# Shaping a minibinder for a Clostridium AbiEii/AbiGii family protein

The target is a Clostridium nucleotidyl transferase of the AbiEii/AbiGii toxin family: MLKALSYIGNKFNDLNIVWGVGGSVLLSYFSLLNNPNDIYIFVDVNDIKKIDEIFKDMSNEIVNKEGKLYSPKYFHKSIIEGSEVNIIAGLRINHSNGTFKYIFHSDSISELTEINKIDIPLMSLEDWYVLYQLDPNTKEKAALIEKYLLTNDIKNPNLLERSLRGDLPLELINKIERMLV

The starting design is a 65-residue minibinder: MTRQERRTRAARDAVYAHGRQLGMSEREIDEYLARKWEEFGSSNDAYAFFKREQHRLFAELLAQQ

Predicted structure:
């Protein structure tokens, strides 16, 4: 994983791409999950042209979304330095009660880590809480984040408030509002 | 407990969890942190120290994947 993150970090940072690492790598940073096996990266929609140029000649897994749940503006999935890498921009989540548009910008970055002298920006547990809650298959990961935020600290209450302005199921709205008291 | 104290504890707990995942005993983690604290050189910024070591040990975990 380190080699894949270093490859991506070198390319993206050199081009001033706004990006962040989420998913199981983010959870493992907080010790909520062991042995992450894939890399999920979000990119600002304003940088899609840059990332498309980087990946235009790479083999991309054609994941045809029968795609009732997820509708990204950009999606690239491939093996980079031996790790599965998923690169996403402009994600919409089509849940049973509506469509949530996930907004990713520079203020979505919660921590900067340095790995092999390369800055690796991490997304927020708050954003990934919402993303995991909207997918029935990731409710266990959402529960891990929920317990962590309730026990330790909500570092990014502004990101939960931004999500509340989106189209969320009522039950999730209630959970988030209770966390913010 | 203050918010900063909770954040510092969370960072410290993550360091110990990462050390255990790397196969270190608690004694080995304690000795590692004692050496790194001496290198760090600031006695009043425990949060910054544990965040730096959290990043370092996490990078080692990712290198083993």
């Amino acid at each position: 994983m380190l080699k894949a993150l270093s490859y991506i970090g070198n390319k993206f940072n050199d081009l001033n791409i706004v990006w962040g690492v989420g998913g199981s790598v983010l959870l493992s940073y907080f010790s909520l999950l062991n042995n992450p096996n894939d890399i999920y990266i979000f990119v600002d929609v304003n940088d899609i042209k840059k990332i498309d140029e980087i990946f235009k000649d790479m083999s991309n897994e054609i994941v045809n979304k029968e795609g009732k749940l997820y509708s990204p503006k950009y999606f690239h999935k491939s093996i980079i330095e031996g790790s599965e890498v998923n690169i996403i921009a402009g994600l919409r989540i089509n849940h049973s009660n509506g469509t949530f548009k996930y907004i990713f910008h520079s203020d979505s970055i919660s921590e900067l880590t340095e790995i092999n002298k390369i800055d690796i920006p991490l997304m927020s547990l708050e954003d990934w809480y919402v993303l995991y809650q909207l997918d029935p298959n990731t409710k266990e990961k959402a529960a891990l984040i929920e317990k962590y935020l309730l026990t330790n600290d909500i570092k990014n209450p502004n990101l939960l408030e931004r999500s509340l302005r989106g189209d969320l199921p009522l039950e999730l709205i209630n959970k988030i509002e209770r966390m913010l008291v | 407990m203050t918010r900063q104290e909770r954040r510092t504890r969370a960072a410290r707990d993550a360091v110990y969890a990462h050390g255990r995942q790397l196969g270190m005993s608690e004694r080995e983690i304690d000795e590692y942190l004692a050496r790194k604290w001496e290198e760090f050189g600031s006695s009043n910024d425990a949060y910054a120290f544990f965040k730096r070591e959290q990043h370092r040990l996490f990078a080692e975990l990712l290198a083993q994947q």

The site centres on target Y29. Binder helix 3 runs from target E111, past Y29, to a largely hydrophobic patch formed by M1, L2, V25 and I115. Binder helix 1 also meets Y29 and reaches target N34, N152 and D153.

All structures and binding effects here are computed, with no experimental measurements behind them. Each round makes one or two replacements in the current lead, the best design so far.

## The polar contacts and the helix starts

What happens with K51W, in binder helix 3?

It is predicted to weaken binding and is dropped. Binder K51 forms a hydrogen bond with target Y29 and a salt bridge with E111. Tryptophan trades both for packing against target E114, while binder R3 and R6 lose their links to target D153 and N152. Aromatic bulk seems a poor substitute for a positive charge here.

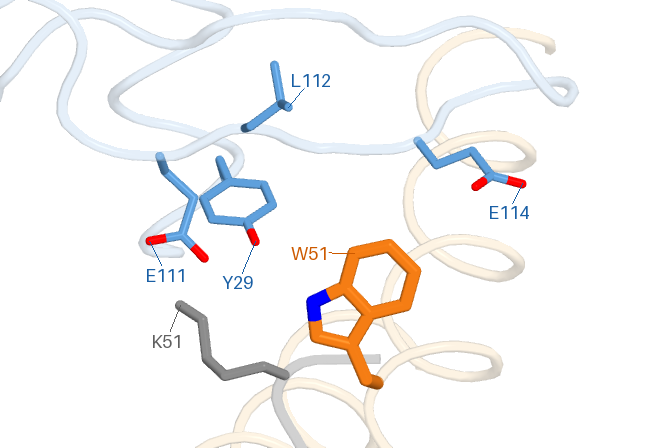
K51W, with the old side chain in gray, the new one in orange, and target Y29, E111, L112 and E114 in blue. Throughout, dashed lines are the polar contacts of just the one model drawn; the text counts only contacts that most of the models share.

How do R7K in helix 1 and H55D in helix 3 fare together?

The modelled interaction gets stronger, and this design becomes the current lead. Binder D55 keeps histidine's hydrogen bond to target Y29 and adds one to T113; a carboxylate is a natural partner for such hydroxyl-bearing residues. Binder K7 gives up arginine's contact with target D153, which now pairs with binder R6, and binder K51 gains a hydrogen bond to the target L112 backbone. Neither replacement can be credited alone.

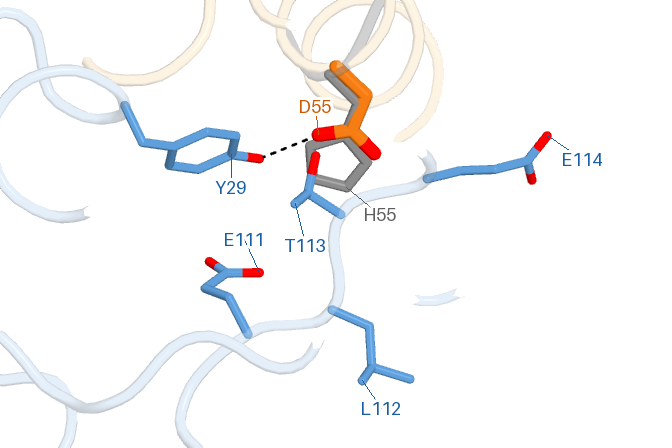
H55D beside target Y29, E111, L112, T113 and E114.

What does K51V do?

It is expected to hurt, so lysine stays. Valine only grazes target Y29 and cannot reproduce lysine's bonds to Y29, E111 and the L112 backbone. Binder D55 also loses its hydrogen bond to target T113. Together with K51W, this suggests that the position needs a long side chain with a charged tip.

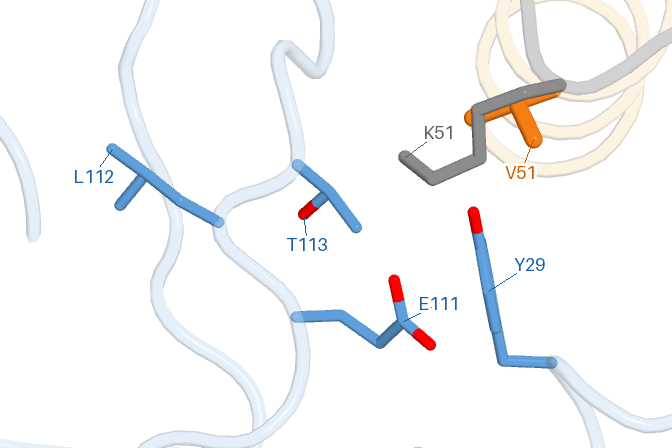
K51V with target Y29, E111, L112 and T113.

What about Q4E with A46P?

Predicted binding is essentially unchanged, and the pair is not kept. These positions lie early in binder helices 1 and 3, with no lasting target contact before or after. Proline is often tolerated near the start of a helix, which may apply here.

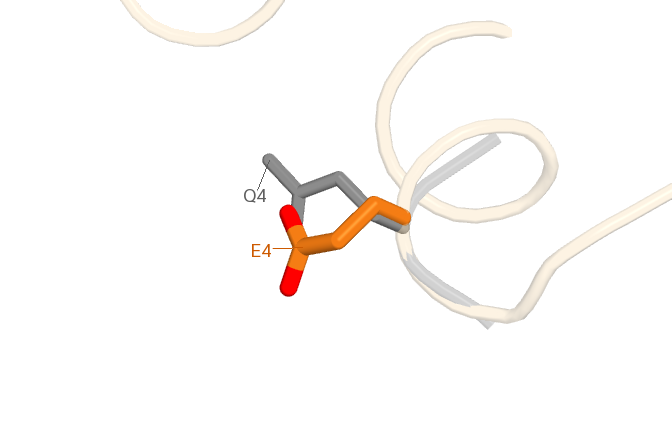
Q4E, with no target residue near enough to be drawn.

## Helix 3 along target Y29 and the N-terminal patch

What follows from A17T and L62R?

The modelled interaction gets much weaker, and both are discarded. In helix 1, binder T17 rests against target S31, which alanine only brushed. Binder R62 retains leucine's contacts with target M1 and L2 and reaches P36, but binder H18 and D55 lose hydrogen bonds to target S31 and T113. Placing a charge among nonpolar side chains may be costly, though A17T could share the blame.

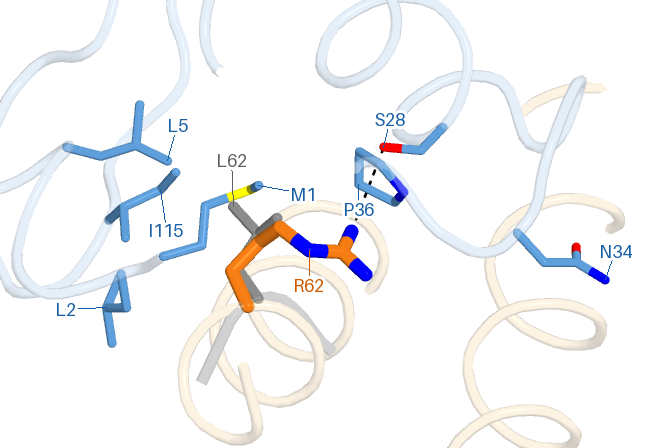
L62R among target M1, L2, L5, S28, N34, P36 and I115.

How does L62P compare with the current lead?

It is predicted to weaken binding greatly, so leucine remains. Position 62 loses its hold on target M1 and L2, while binder F58 leaves target V25 and binder A63 leaves target L2. Proline lacks the backbone hydrogen-bond donor a helix relies on, and probably distorts this stretch.

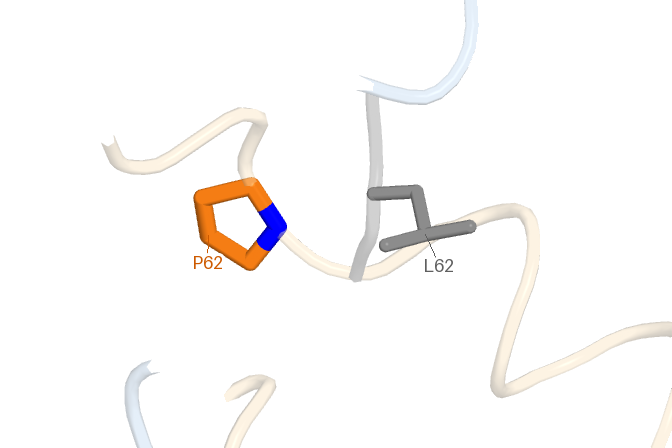
L62P, with the old binder laid onto the new pose and no target residue close enough to be drawn.

And L62Y?

This is expected to hurt badly and is set aside. Tyrosine keeps target M1 and L2, adds S28, N34 and P36, and hydrogen-bonds to the N34 backbone. However, binder D55 loses its hydrogen bond to target T113, and binder F58 and A63 come away from target V25 and L2. The larger ring appears to gain its contacts at its neighbours' expense.

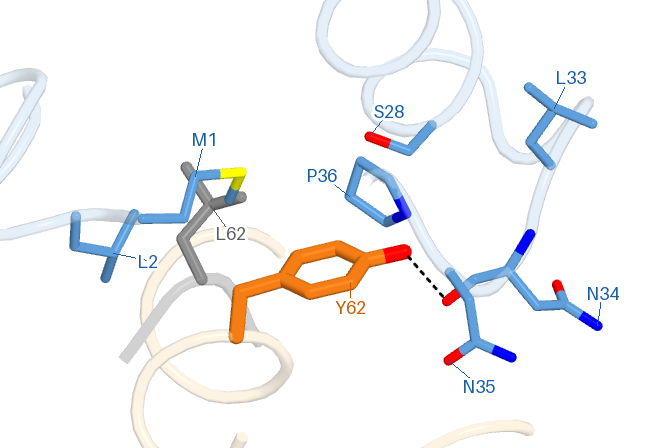
L62Y with target M1, L2, S28, L33, N34, N35 and P36.

What is the effect of Q54F?

The modelled interaction weakens sharply, and glutamine is retained. Binder Q54 both lies against target Y29 and hydrogen-bonds to its backbone, whereas phenylalanine offers only the packing. Binder R6, H18 and Q21 also lose contacts, suggesting that the glutamine helps seat both helices.

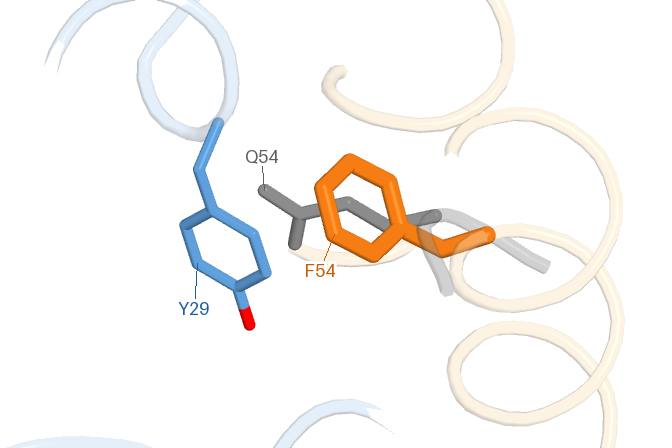
Q54F next to target Y29.

Where does a round with R3V and L62V lead?

The pair is predicted to weaken binding and is not carried forward. Binder V3 still touches target D153, but without arginine's complementary charge. Binder V62 keeps target M1 and L2 and adds I115, so the contacts offer no clear explanation. Valine's shorter reach or low helix propensity could matter at either position.

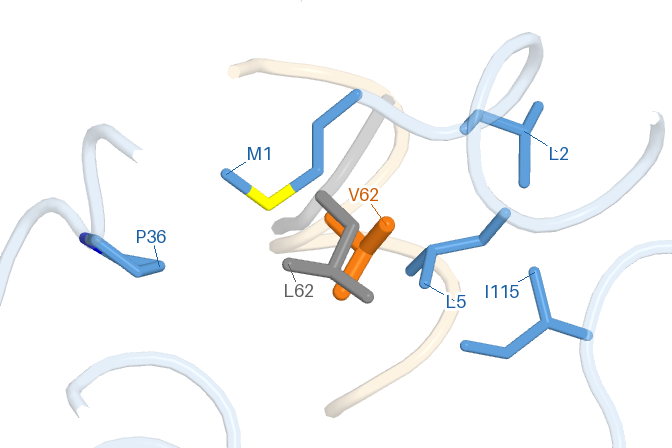
L62V near target M1, L2, L5, P36 and I115.

What comes of combining A10E and A59I?

They are expected to hurt severely, so both alanines stay. Their glancing contacts become fuller ones: binder E10, in helix 1, meets target N152, and binder I59 meets target L2 and I115. Meanwhile binder F58 loses target V25 and binder L62 loses target M1. Added bulk may prop helix 3 away from the patch, but the two effects cannot be separated.

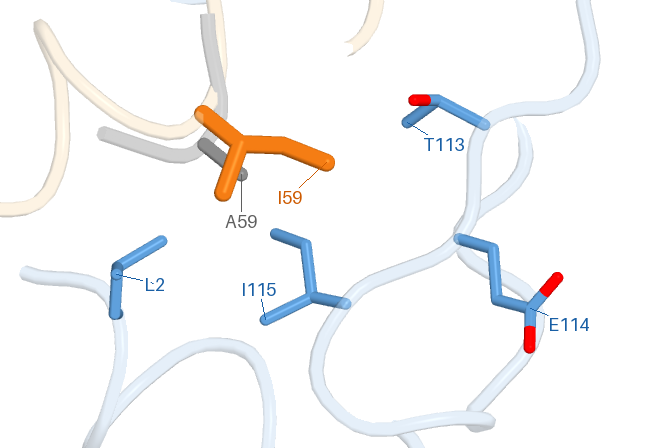
A59I facing target L2, T113, E114 and I115.

## The middle of helix 1

How does the design respond to A14I?

The replacement is predicted to strengthen binding and joins R7K and H55D in the current lead. Alanine only skims target Y29 and S31, whereas isoleucine packs against target F30. This hydrophobic contact apparently outweighs losing the hydrogen bond from binder H18 to target S31 and the contact of binder A63 with target L2.

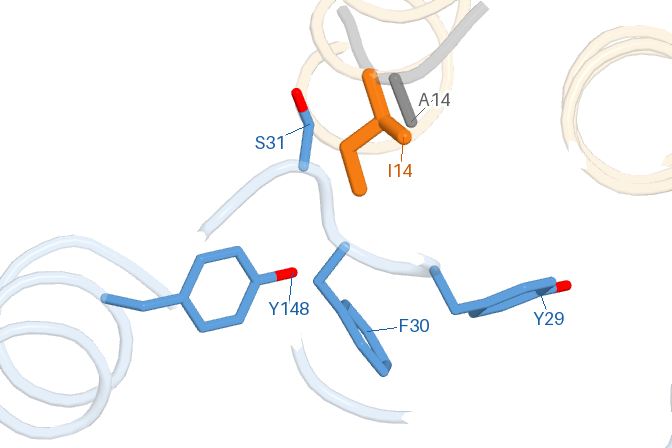
A14I with target Y29, F30, S31 and Y148.

What if I14Y is paired with Y47F?

The modelled interaction becomes far weaker, and the current lead stands. Binder Y14 lies against target Y29 instead of F30, and binder H18 and Q21 lose their packing with target S31 and N34. In helix 3, binder F47 gives up tyrosine's faint contact with target E111. Losing F30 is a plausible cause, although this round does not isolate it.

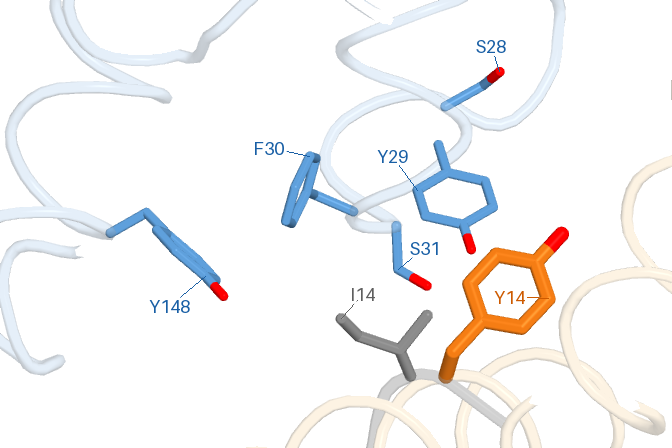
I14Y beside target S28, Y29, F30, S31 and Y148.

## The binder's tail and the centre of helix 3

What do R3K and Q65E change?

They leave predicted binding about the same and are not adopted. Binder K3 settles against target D153, which arginine only brushes in the current lead. At the tail, binder E65 loses glutamine's hydrogen bond to target N35 and sits loosely near M1, N35 and P36. The effects may be small or may cancel.

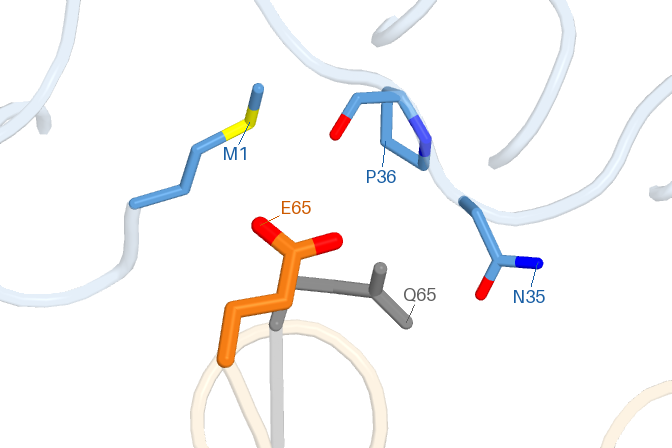
Q65E near target M1, N35 and P36.

How does Q65N fare on its own?

The modelled interaction holds roughly steady, and glutamine stays. The shorter amide loses the hydrogen bond to target N35 and makes only marginal contacts, which suggests that this bond contributes little.

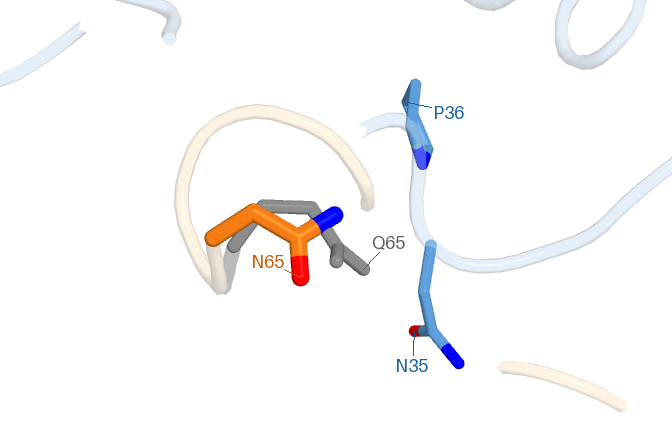
Q65N with target N35 and P36.

What results from Q54R together with D55P?

The pair is predicted to weaken binding drastically and is rejected. In the current lead, binder Q54 hydrogen-bonds to the target Y29 backbone, and binder D55 to target Y29 and T113. The altered binder cannot be placed reliably, so its contacts are unknown. A proline in mid-helix could disrupt the binding face as well as removing the carboxylate.

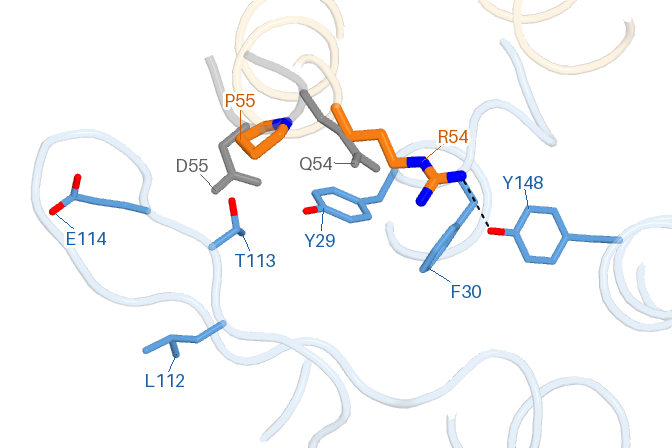
Q54R and D55P with target Y29, F30, L112, T113, E114 and Y148.

What happens with Q65D?

It is expected to make little difference, leaving the current lead in place. Aspartate gives up the hydrogen bond to target N35 and finds no stable partner, again implying that the tail matters little.

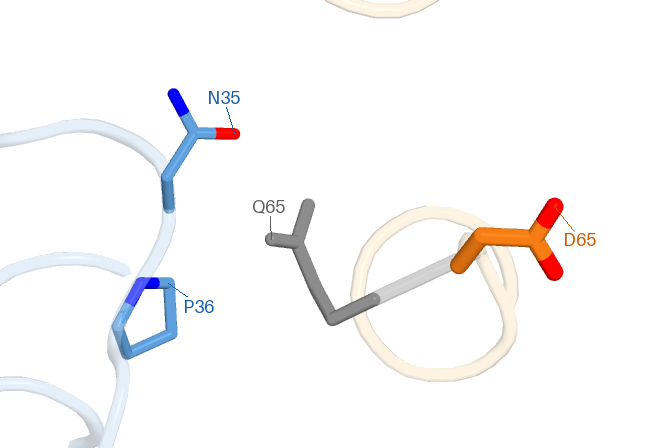
Q65D near target N35 and P36.

What does Q54R do alone?

The modelled interaction gets weaker, and the replacement is dropped. Binder R54 still packs against and hydrogen-bonds to target Y29, but glutamine's bond to the backbone is gone. It also forms a salt bridge with target E111, while binder K51 loses its bonds to both residues, so arginine seems to compete with the lysine. The milder loss here suggests that D55P adds substantial damage when the two are combined.

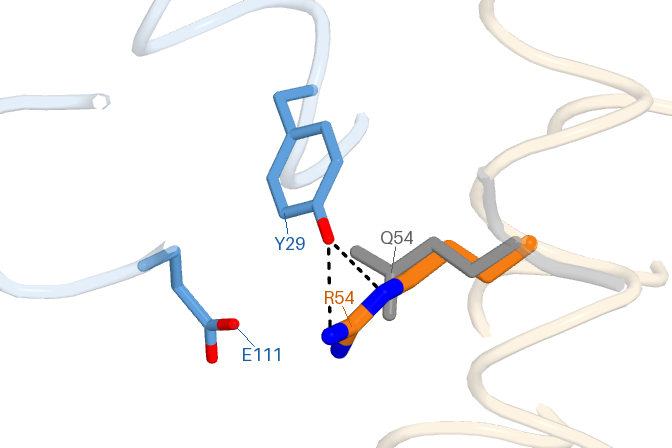
Q54R beside target Y29 and E111.

## The whole interface

The best design carries R7K, A14I and H55D, and is predicted to bind far more strongly than the starting design, with a confidently modelled interface: MTRQERKTRAARDIVYAHGRQLGMSEREIDEYLARKWEEFGSSNDAYAFFKREQDRLFAELLAQQ

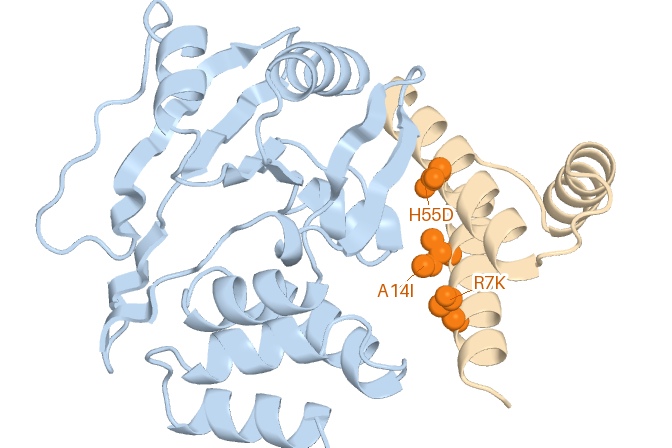
The final complex, with the target in pale blue, the binder in pale orange and the side chains that differ from the start as orange spheres.

What does this target want from a binder?

The predictions favor polar side chains around target Y29. Binder H18 and Q54 hydrogen-bond to its backbone, binder K51 links it to target E111 and L112, and binder D55, introduced together with K7, links it to target T113.

They also favor closely fitted hydrophobic side chains nearby: isoleucine at binder position 14 against target F30, and leucine at 62 against target M1 and L2. Binder F58 covers target V25, S28 and Y29, while binder R6 and Q21 meet target D153 and N34; these three, like binder H18, are never varied.

The predictions argue against hydrophobic replacements at binder positions 51 and 54, a competing arginine at 54, and proline within the contacting stretch of helix 3 or tyrosine at 62. Paired rounds also caution against arginine or valine at 62, tyrosine at 14, and enlarging 10 and 59 together. Binder positions 4, 46 and 65 tolerate the replacements tried. Overall, a new contact is most likely to help predicted binding when it leaves the bonds around target Y29 and the packing of helix 3 intact.